# Fitting a nanobody to a But2 domain protein

A loop that places three hydrophobic side chains between two acidic ones poses a double problem: a binder must cover the nonpolar surface without leaving the neighbouring charges buried and unpaired. Such a loop lies at the centre of this site on the ubiquitin 3 binding protein But2 C-terminal domain-containing protein from Herpotrichiellaceae. All structures and substitution effects described here come from computation, not measurement.

Target sequence: MANLSRLFPFSTAAVVAVALLSMCRSASGLSVTCTPTNSEVQGPTVLTTDYETLSNDILSNNFNPPLSDPIKLGPVQQQPFPNIGSAGACLSNDFIFESASIALSDVQAAAAAIFSQCFLVPGLSSAGGGQSTLTSNDGSGITVIFTVAPAGFAC

Starting nanobody: QVQLQESGGGLVQAGGSLRLSCAASGRISSNSQMGWFRKAPGKEREFVAAIRLSTGSIYYADSVKGRFAFSRDNAKNTVYLQMNSLKPEDTAVYYCVADTKSSSREGSLEIRDYWGQGTQVTVSS

Structure prediction before any mutation:
């Protein structure tokens, strides 16, 4: 839709932020749950700069070997990601009955959404992480969970 | 520990229907999954249908979609498989399966599968 490009050229930061929030919510279909870092949750945190690096590696598939597209996860299987400093991540299929097939682009979108929603908070340089639920692209409807958490968490 | 008891199997003509039941005794958490596998002689076991109790989401193998319907009792701990339009290739021992995964962060090491004794379904042509 040409309206998005027109909104961006004509927008001040405030107008763009409102339009982006509306479109991100309607366009992504992804749910993100940010991990609390205070009150009843105790534990290590993830530095924003560490996760920024990890999320950029995910977005560019900068791994050796590269992640497959799609990522296939058998029953009760996980795809851990290499730690970057304080940041860790994992894609997990906890379904005991069948495999899931996750588009790499969906993992990349989840990584970006967790960064923008859980880490880009004014005045903070760290966060607890976040989770996003992804749906298999093979028509099964099976869901898996992408998790960002402090390095060393059990994937 | 969890014990699973299947019932409702039997002999039926092709095109007929059967309803399988699986009653679970013991503690089933809201994070558990329950479902059905089947095993025919000379074949590997095959996923049939399952539910994630946390979401209520129900999943079917392609071979049974549209013919089988999964449901559960609102009192929990019992699931059903309504099998319609049965074919001779549906002949198998049907097993109820559940996990008792704890509420801790999920991982392959926390999952324990429990299986019933199986119930025979025979579909005659």
């Amino acid at each position: 839709m040409a309206n998005l490009s027109r909104l961006f050229p004509f927008s001040t930061a405030a107008v763009v932020a409102v339009a982006l929030l509306s479109m991100c919510r309607s366009a992504s279909g992804l749910s993100v749950t940010c991990t609390p870092t205070n009150s009843e949750v105790q534990g290590p945190t993830v530095l924003t700069t560490d996760y920024e690096t990890l999320s950029n590696d995910i977005l560019s598939n900068n791994f050796n070997p590269p992640l497959s597209d799609p990522i296939k996860l058998g029953p009760v299987q996980q795809q851990p990601f290499p730690n970057i400093g304080s940041a860790g991540a994992c894609l997990s299929n906890d379904f005991i009955f069948e495999s899931a097939s996750i588009a790499l682009s969906d993992v990349q979108a989840a990584a970006a959404a967790i960064f923008s929603q859980c880490f880009l908070v004014p005045g903070l340089s760290s966060a607890g992480g976040g989770q996003s639920t992804l749906t298999s692209n093979d028509g099964s409807g099976i869901t898996v969970i992408f998790t960002v958490a402090p390095a060393g968490f059990a994937c | 520990q969890v014990q699973l008891q299947e019932s409702g199997g039997g002999l039926v003509q092709a095109g007929g229907s059967l309803r399988l039941s699986c009653a679970a005794s013991g503690r089933i958490s809201s994070n558990s999954q329950m479902g059905w596998f089947r095993k025919a002689p000379g074949k590997e076991r095959e996923f049939v249908a399952a539910i994630r109790l946390s979401t209520g989401s129900i999943y079917y193998a392609d071979s049974v979609k549209g013919r089988f319907a999964f449901s559960r009792d609102n009192a929990k701990n019992t699931v059903y498989l309504q099998m319609n339009s049965l074919k001779p290739e549906d002949t198998a021992v049907y097993y109820c399966v559940a996990d008792t995964k704890s509420s801790s962060r999920e991982g392959s090491l926390e999952i324990r599968d429990y299986w019933g004794q199986g119930t025979q379904v025979t579909v005659s042509s």

Residues are numbered sequentially along each chain, without an antibody numbering scheme. The target loop runs D94, F95, I96, F97, E98. The binder surrounds it with its three complementarity-determining regions (CDRs) and the framework residues F37 and F47. Each variant is made from the running best, initially this starting design.

## R105→K/I111→P

The R105→K/I111→P variant is predicted to bind far less avidly than the running best. In CDR3, R105 has no stable contact, whereas I111 rests against target V76 and I96. Proline shortens that side chain and constrains the backbone, a plausible cause, but the variant has no reliable pose and the two substitutions cannot be separated.

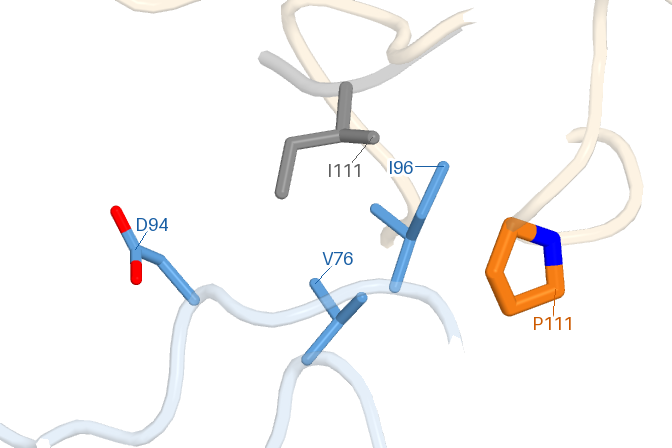
I111→P overlaid on the earlier pose near target V76, D94 and I96, with the old side chain gray, the new one orange and target residues blue. Only one of the repeated predictions is pictured each time, with dashes for its possible hydrogen bonds; the text follows the consensus of the predictions, so the two can differ.

## A98→Y/D99→G

A98→Y/D99→G makes predicted binding much weaker. Both positions lie early in CDR3, where A98 grazes target I96 and D99 lies against it. Tyrosine may crowd the loop, while glycine removes a contacting side chain and adds flexibility. No dependable pose emerges to distinguish these possibilities.

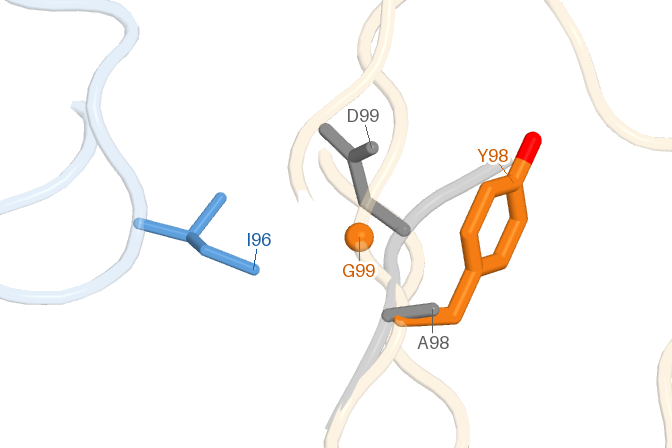
A98→Y/D99→G overlaid on the earlier pose beside target I96.

## K101→R

The K101→R variant is expected to bind far less tightly than the running best. K101 in CDR3 forms a salt bridge with target D94. Arginine retains the positive charge, yet the model cannot place this variant with confidence, and the contacts do not explain why.

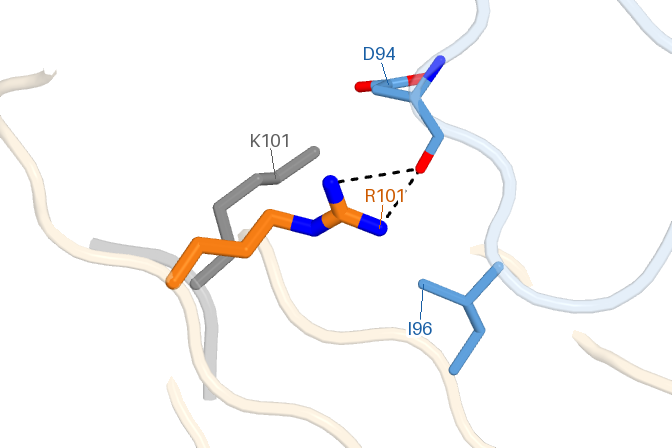
K101→R beside target D94 and I96.

## Q33→I/S108→N

The Q33→I/S108→N mutant is predicted to bind much more weakly, with no trustworthy pose. Q33 in CDR1 hydrogen-bonds to the backbone of target D94 and I96 and lies against F95 and I96. Isoleucine cannot make those hydrogen bonds. Since S108 in CDR3 has no lasting contact, losing the glutamine is the likelier cause.

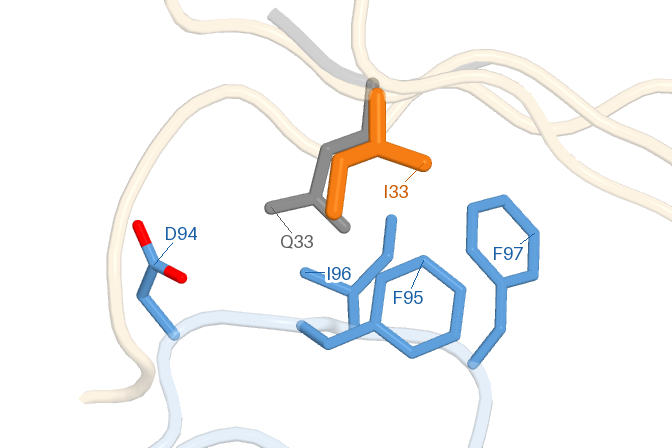
Q33→I overlaid on the earlier pose along target D94 to F97.

## L109→K/E110→V

L109→K/E110→V makes predicted binding stronger. Neither original CDR3 residue holds a contact with the target. Now K109 brushes target C155, and V110 nestles against V76, D94 and I96, while the binder's I111 loses its packing with V76. Replacing an acid with a small hydrophobic group plausibly suits a nonpolar patch bordered by aspartate, although valine is not tested alone. Both substitutions enter the running best.

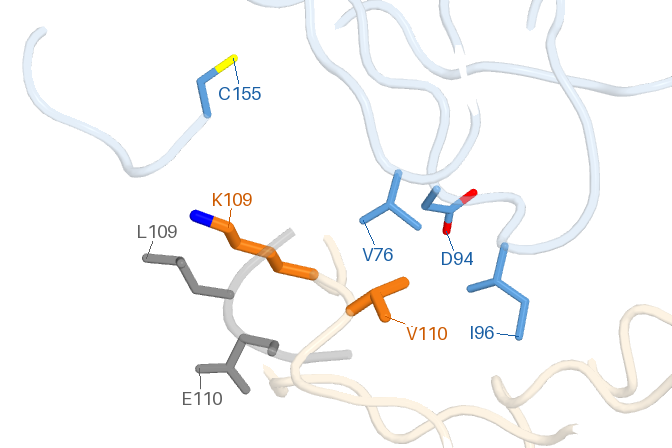
L109→K/E110→V near target V76, D94, I96 and C155.

## Y59→G/D113→R

The Y59→G/D113→R variant should, by prediction, bind far less tightly than the running best. Y59 in CDR2 covers target F95, G141 and I142, and glycine removes that cover. In CDR3, the other substitution puts a long, positive side chain where D113 just reaches target I96. Either could account for the absence of a reliable pose.

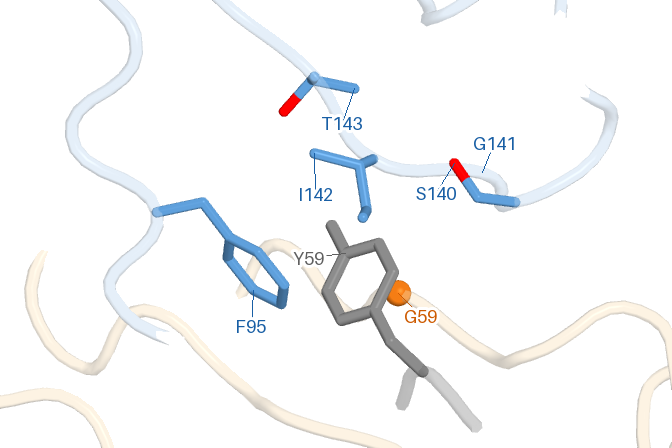
Y59→G beside target F95 and S140 to T143.

## G35→S

The G35→S mutant is expected to bind much less avidly than the running best, and its placement is uncertain. G35, at the end of CDR1, lightly touches target F97. Glycine may leave room for that ring, so that even a small polar side chain is an obstruction.

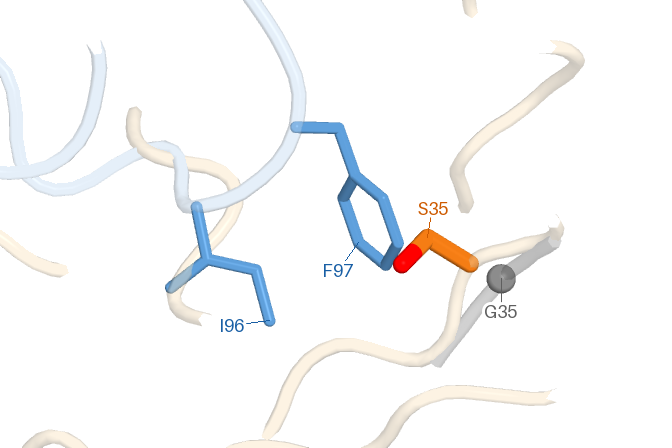
G35→S overlaid on the earlier pose near target I96 and F97.

## R52→K/Y59→N

R52→K/Y59→N makes predicted binding much weaker and leaves no convincing pose. R52 in CDR2 pairs with target D94, lies against F95 and hydrogen-bonds to the T143 backbone. Lysine keeps the charge but lacks the flat guanidinium group that can serve several partners. Asparagine also removes the ring at binder position 59, so both supports for target F95 may suffer.

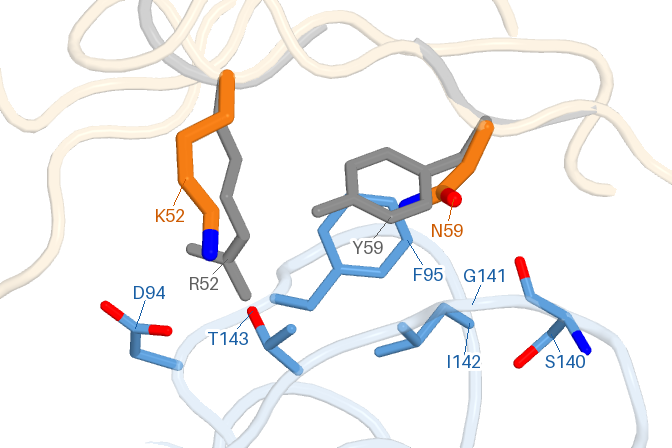
R52→K/Y59→N overlaid on the earlier pose near target D94, F95 and S140 to T143.

## Q33→S/V97→I

The Q33→S/V97→I variant is predicted to bind far less tightly, again without a dependable pose. Serine is probably too short to reproduce the hydrogen bonds from Q33 to the target backbone. The binder's V97, in CDR3, already meets target F97, and an extra carbon may crowd it. The individual contributions remain unknown.

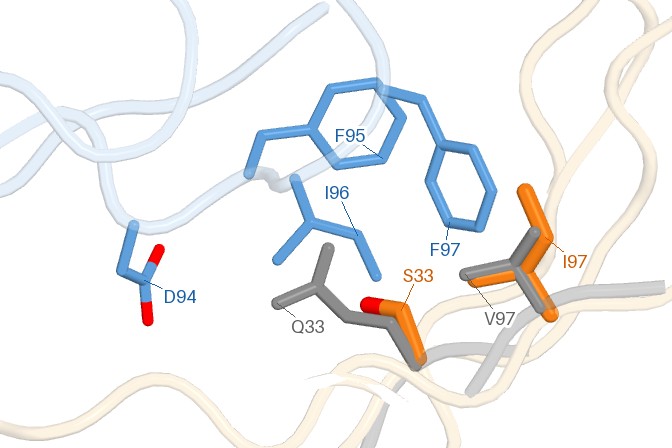
Q33→S/V97→I overlaid on the earlier pose along target D94 to F97.

## R52→Y/Y59→F

The R52→Y/Y59→F mutant is expected to bind far less avidly than the running best. Y52 still meets target F95, but the salt bridge to D94 and the hydrogen bond to T143 disappear. F59 keeps the tyrosine's packing partners and adds target S140. The lost polar interactions are therefore the most visible explanation.

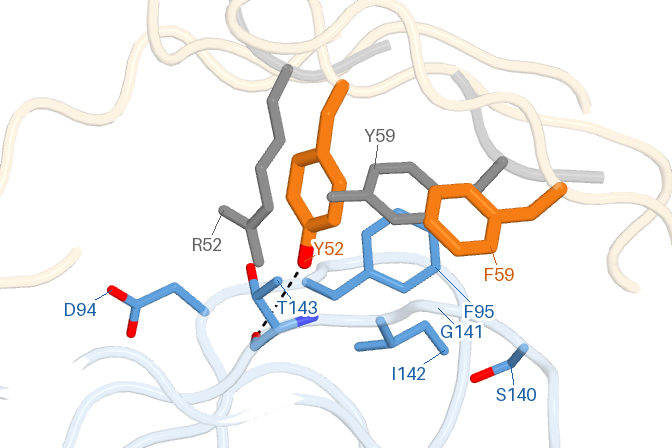
R52→Y/Y59→F near target D94, F95 and S140 to T143.

## E106→F/D113→I

E106→F/D113→I makes predicted binding stronger. In CDR3, E106 has no persistent partner, whereas F106 reaches target P150. I113 settles against target I96, which the aspartate only grazed. Although the binder's F47 loses contact with target F95, exchanging two acids for nonpolar groups appears to suit these hydrophobic surfaces. Both substitutions are carried forward, with the credit undivided.

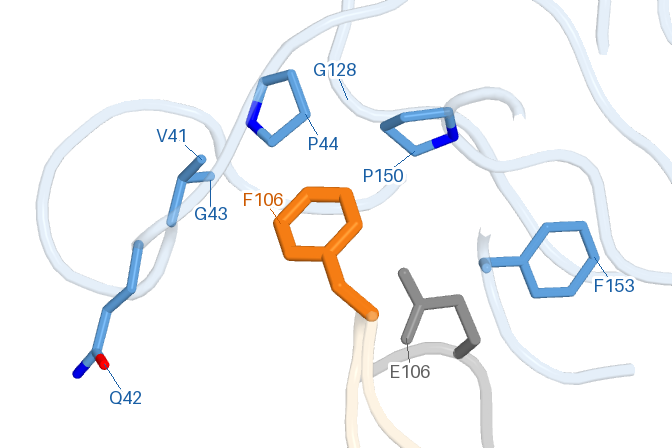
E106→F, with the old binder overlaid on the new pose, near target P150, F153 and V41 to P44.

## Y59→F/I111→S

The Y59→F/I111→S variant is predicted to bind much less tightly than the running best and cannot be placed reliably. Position 59 loses only its hydroxyl, and I111 by now merely skims target V76, D94 and I96. These contacts explain little, though the hydroxyl may matter or the isoleucine may support CDR3 itself.

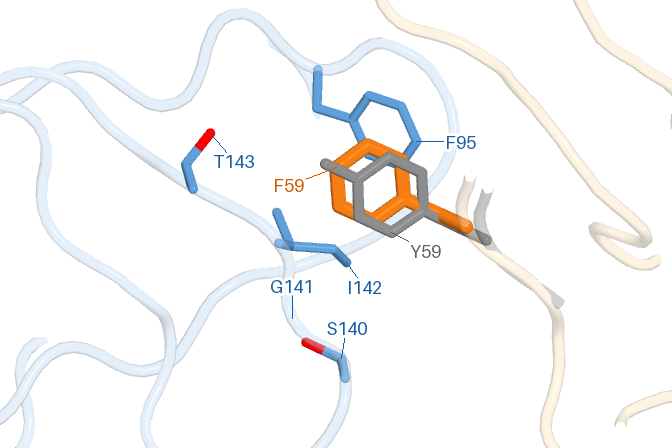
Y59→F beside target F95 and S140 to T143.

## F106→G/I113→L

The F106→G/I113→L mutant is expected to bind far more weakly than the running best. G106 gives up the contact with target P150 and only brushes Q131, T147 and F153. L113 still meets target I96. Glycine may loosen CDR3, or leucine's different branching may fit less well; the pair does not reveal which.

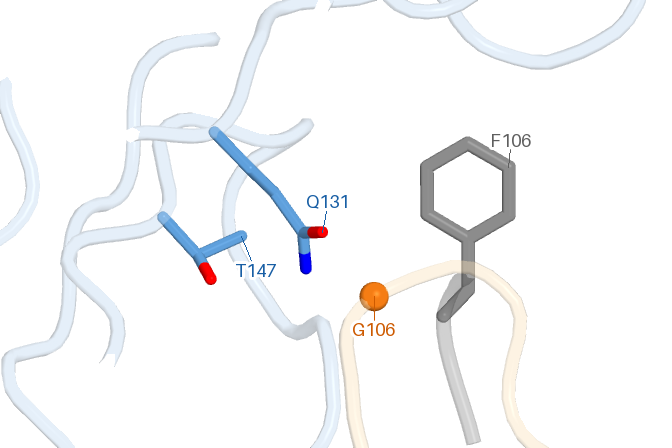
F106→G, with the old binder overlaid on the new pose, near target Q131 and T147.

## K101→R

K101→R now makes predicted binding essentially no different. Arginine preserves the lysine's packing and salt bridge with target D94 and adds a hydrogen bond to its backbone, without evident benefit. Lysine stays. The same substitution fared badly in the starting design, which suggests that its effect depends on the rest of CDR3.

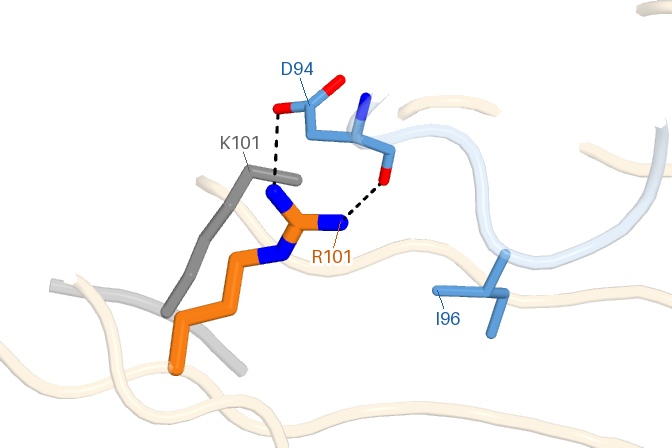
K101→R next to target D94 and I96.

## R52→Y

The R52→Y variant is expected to bind less tightly than the running best. Tyrosine again keeps the contact with target F95 but loses the polar links to D94 and T143. Elsewhere, the binder's Y59 gains packing with target S140 and a hydrogen bond to the G141 backbone, and F106 reaches target A149. These additions apparently cannot replace what arginine supplies.

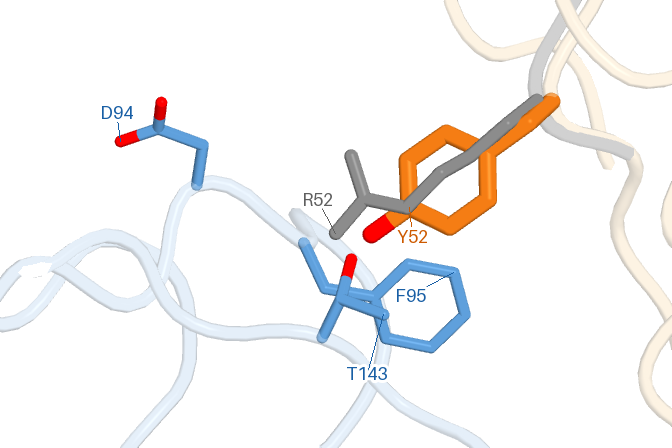
R52→Y near target D94, F95 and T143.

## Y59→R

The Y59→R mutant is predicted to bind less avidly than the running best. Arginine still meets target F95, contacts S140 and forms a salt bridge with E98, but leaves G141 and I142. An exposed ion pair competes with water, and here it seems worth less than the tyrosine's fit against that loop.

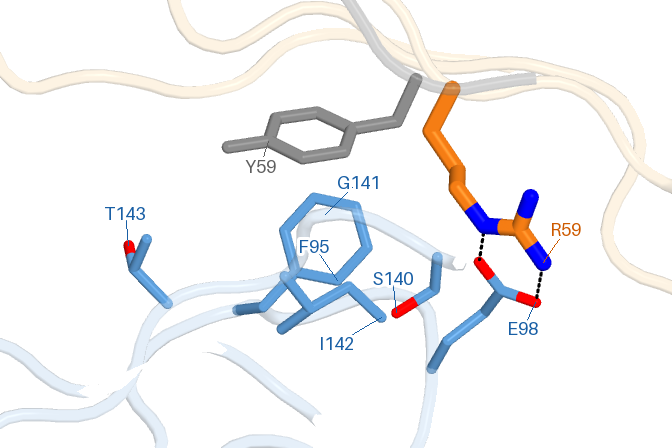
Y59→R near target F95, E98 and S140 to T143.

## F106→K/S108→N

F106→K/S108→N leaves predicted binding about the same, and the running best is retained. K106 has no stable contact in place of the ring on target P150, while N108 rests against target A154, which serine only brushed. The changes may offset each other, or both may matter little. Either way, an aromatic residue at binder position 106 is not indispensable.

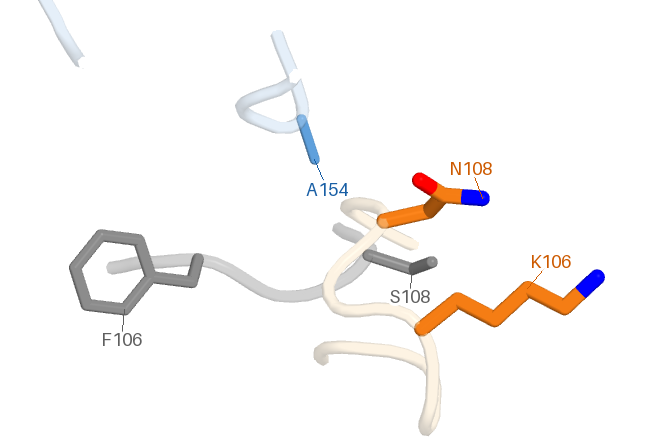
F106→K/S108→N, with the old binder overlaid on the new pose, near target A154.

## S108→Y

The S108→Y variant is predicted to bind more tightly than the running best, and is adopted. Y108 itself holds no contact with the target, losing even serine's slight touch on A154. Instead, the binder's F106 gains a backbone hydrogen bond to target Q131 and packing with A149 and F153. The tyrosine probably acts indirectly, favouring a CDR3 shape that seats its neighbour better.

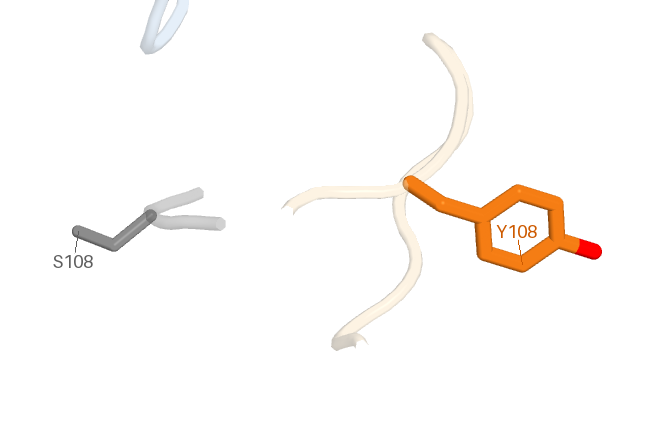
S108→Y, with the old binder overlaid on the new pose and no target residue close enough to draw.

## The resulting design

The best design overall carries E106→F/S108→Y/L109→K/E110→V/D113→I, all in CDR3. Its interface is modelled with confidence, and its predicted binding is far stronger than that of the starting nanobody.

Final sequence: QVQLQESGGGLVQAGGSLRLSCAASGRISSNSQMGWFRKAPGKEREFVAAIRLSTGSIYYADSVKGRFAFSRDNAKNTVYLQMNSLKPEDTAVYYCVADTKSSSRFGYKVIRIYWGQGTQVTVSS

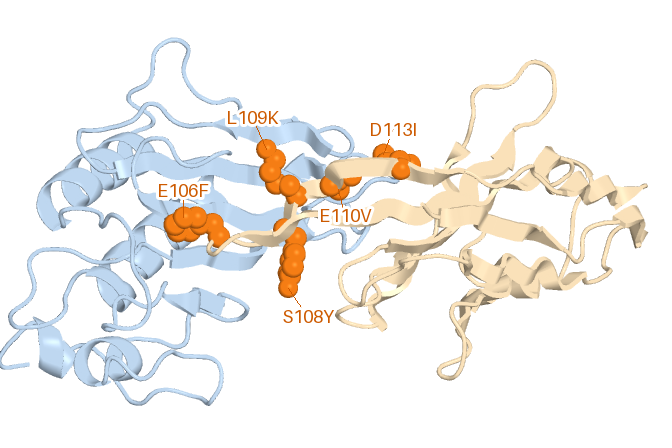
The final complex, with the target pale blue, the binder pale orange and the side chains that differ from the start as orange spheres.

## What this target wants from a binder

The predictions favour close-fitting cover for the target's F95, I96 and F97, combined with precise polar partners. The binder's F37, F47, A50 and V97 enclose target F97, with glycine preferred at binder position 35. Q33 bonds to the target loop's backbone, while D99 lies against I96. Arginine at binder position 52 joins target D94, F95 and T143, and tyrosine at 59 spans F95, G141 and I142. Lysine at 101 rests against target D94, with arginine tolerated only in a remodelled CDR3.

The predicted gains come from CDR3, where hydrophobic residues replace acids that made little contact. V110 and I113 close around target I96, and F106 extends the interface to A149, P150 and F153, apparently helped by Y108. Apart from Y108, these were gained through paired substitutions, so their separate worth is uncertain.

The predictions disfavour adding a side chain at binder position 35, trading R52 for an aromatic ring, or exchanging Y59 for a charged residue. Paired substitutions that replace Q33 or I111, or that introduce glycine or proline into CDR3, also fare poorly, so these changes are best avoided.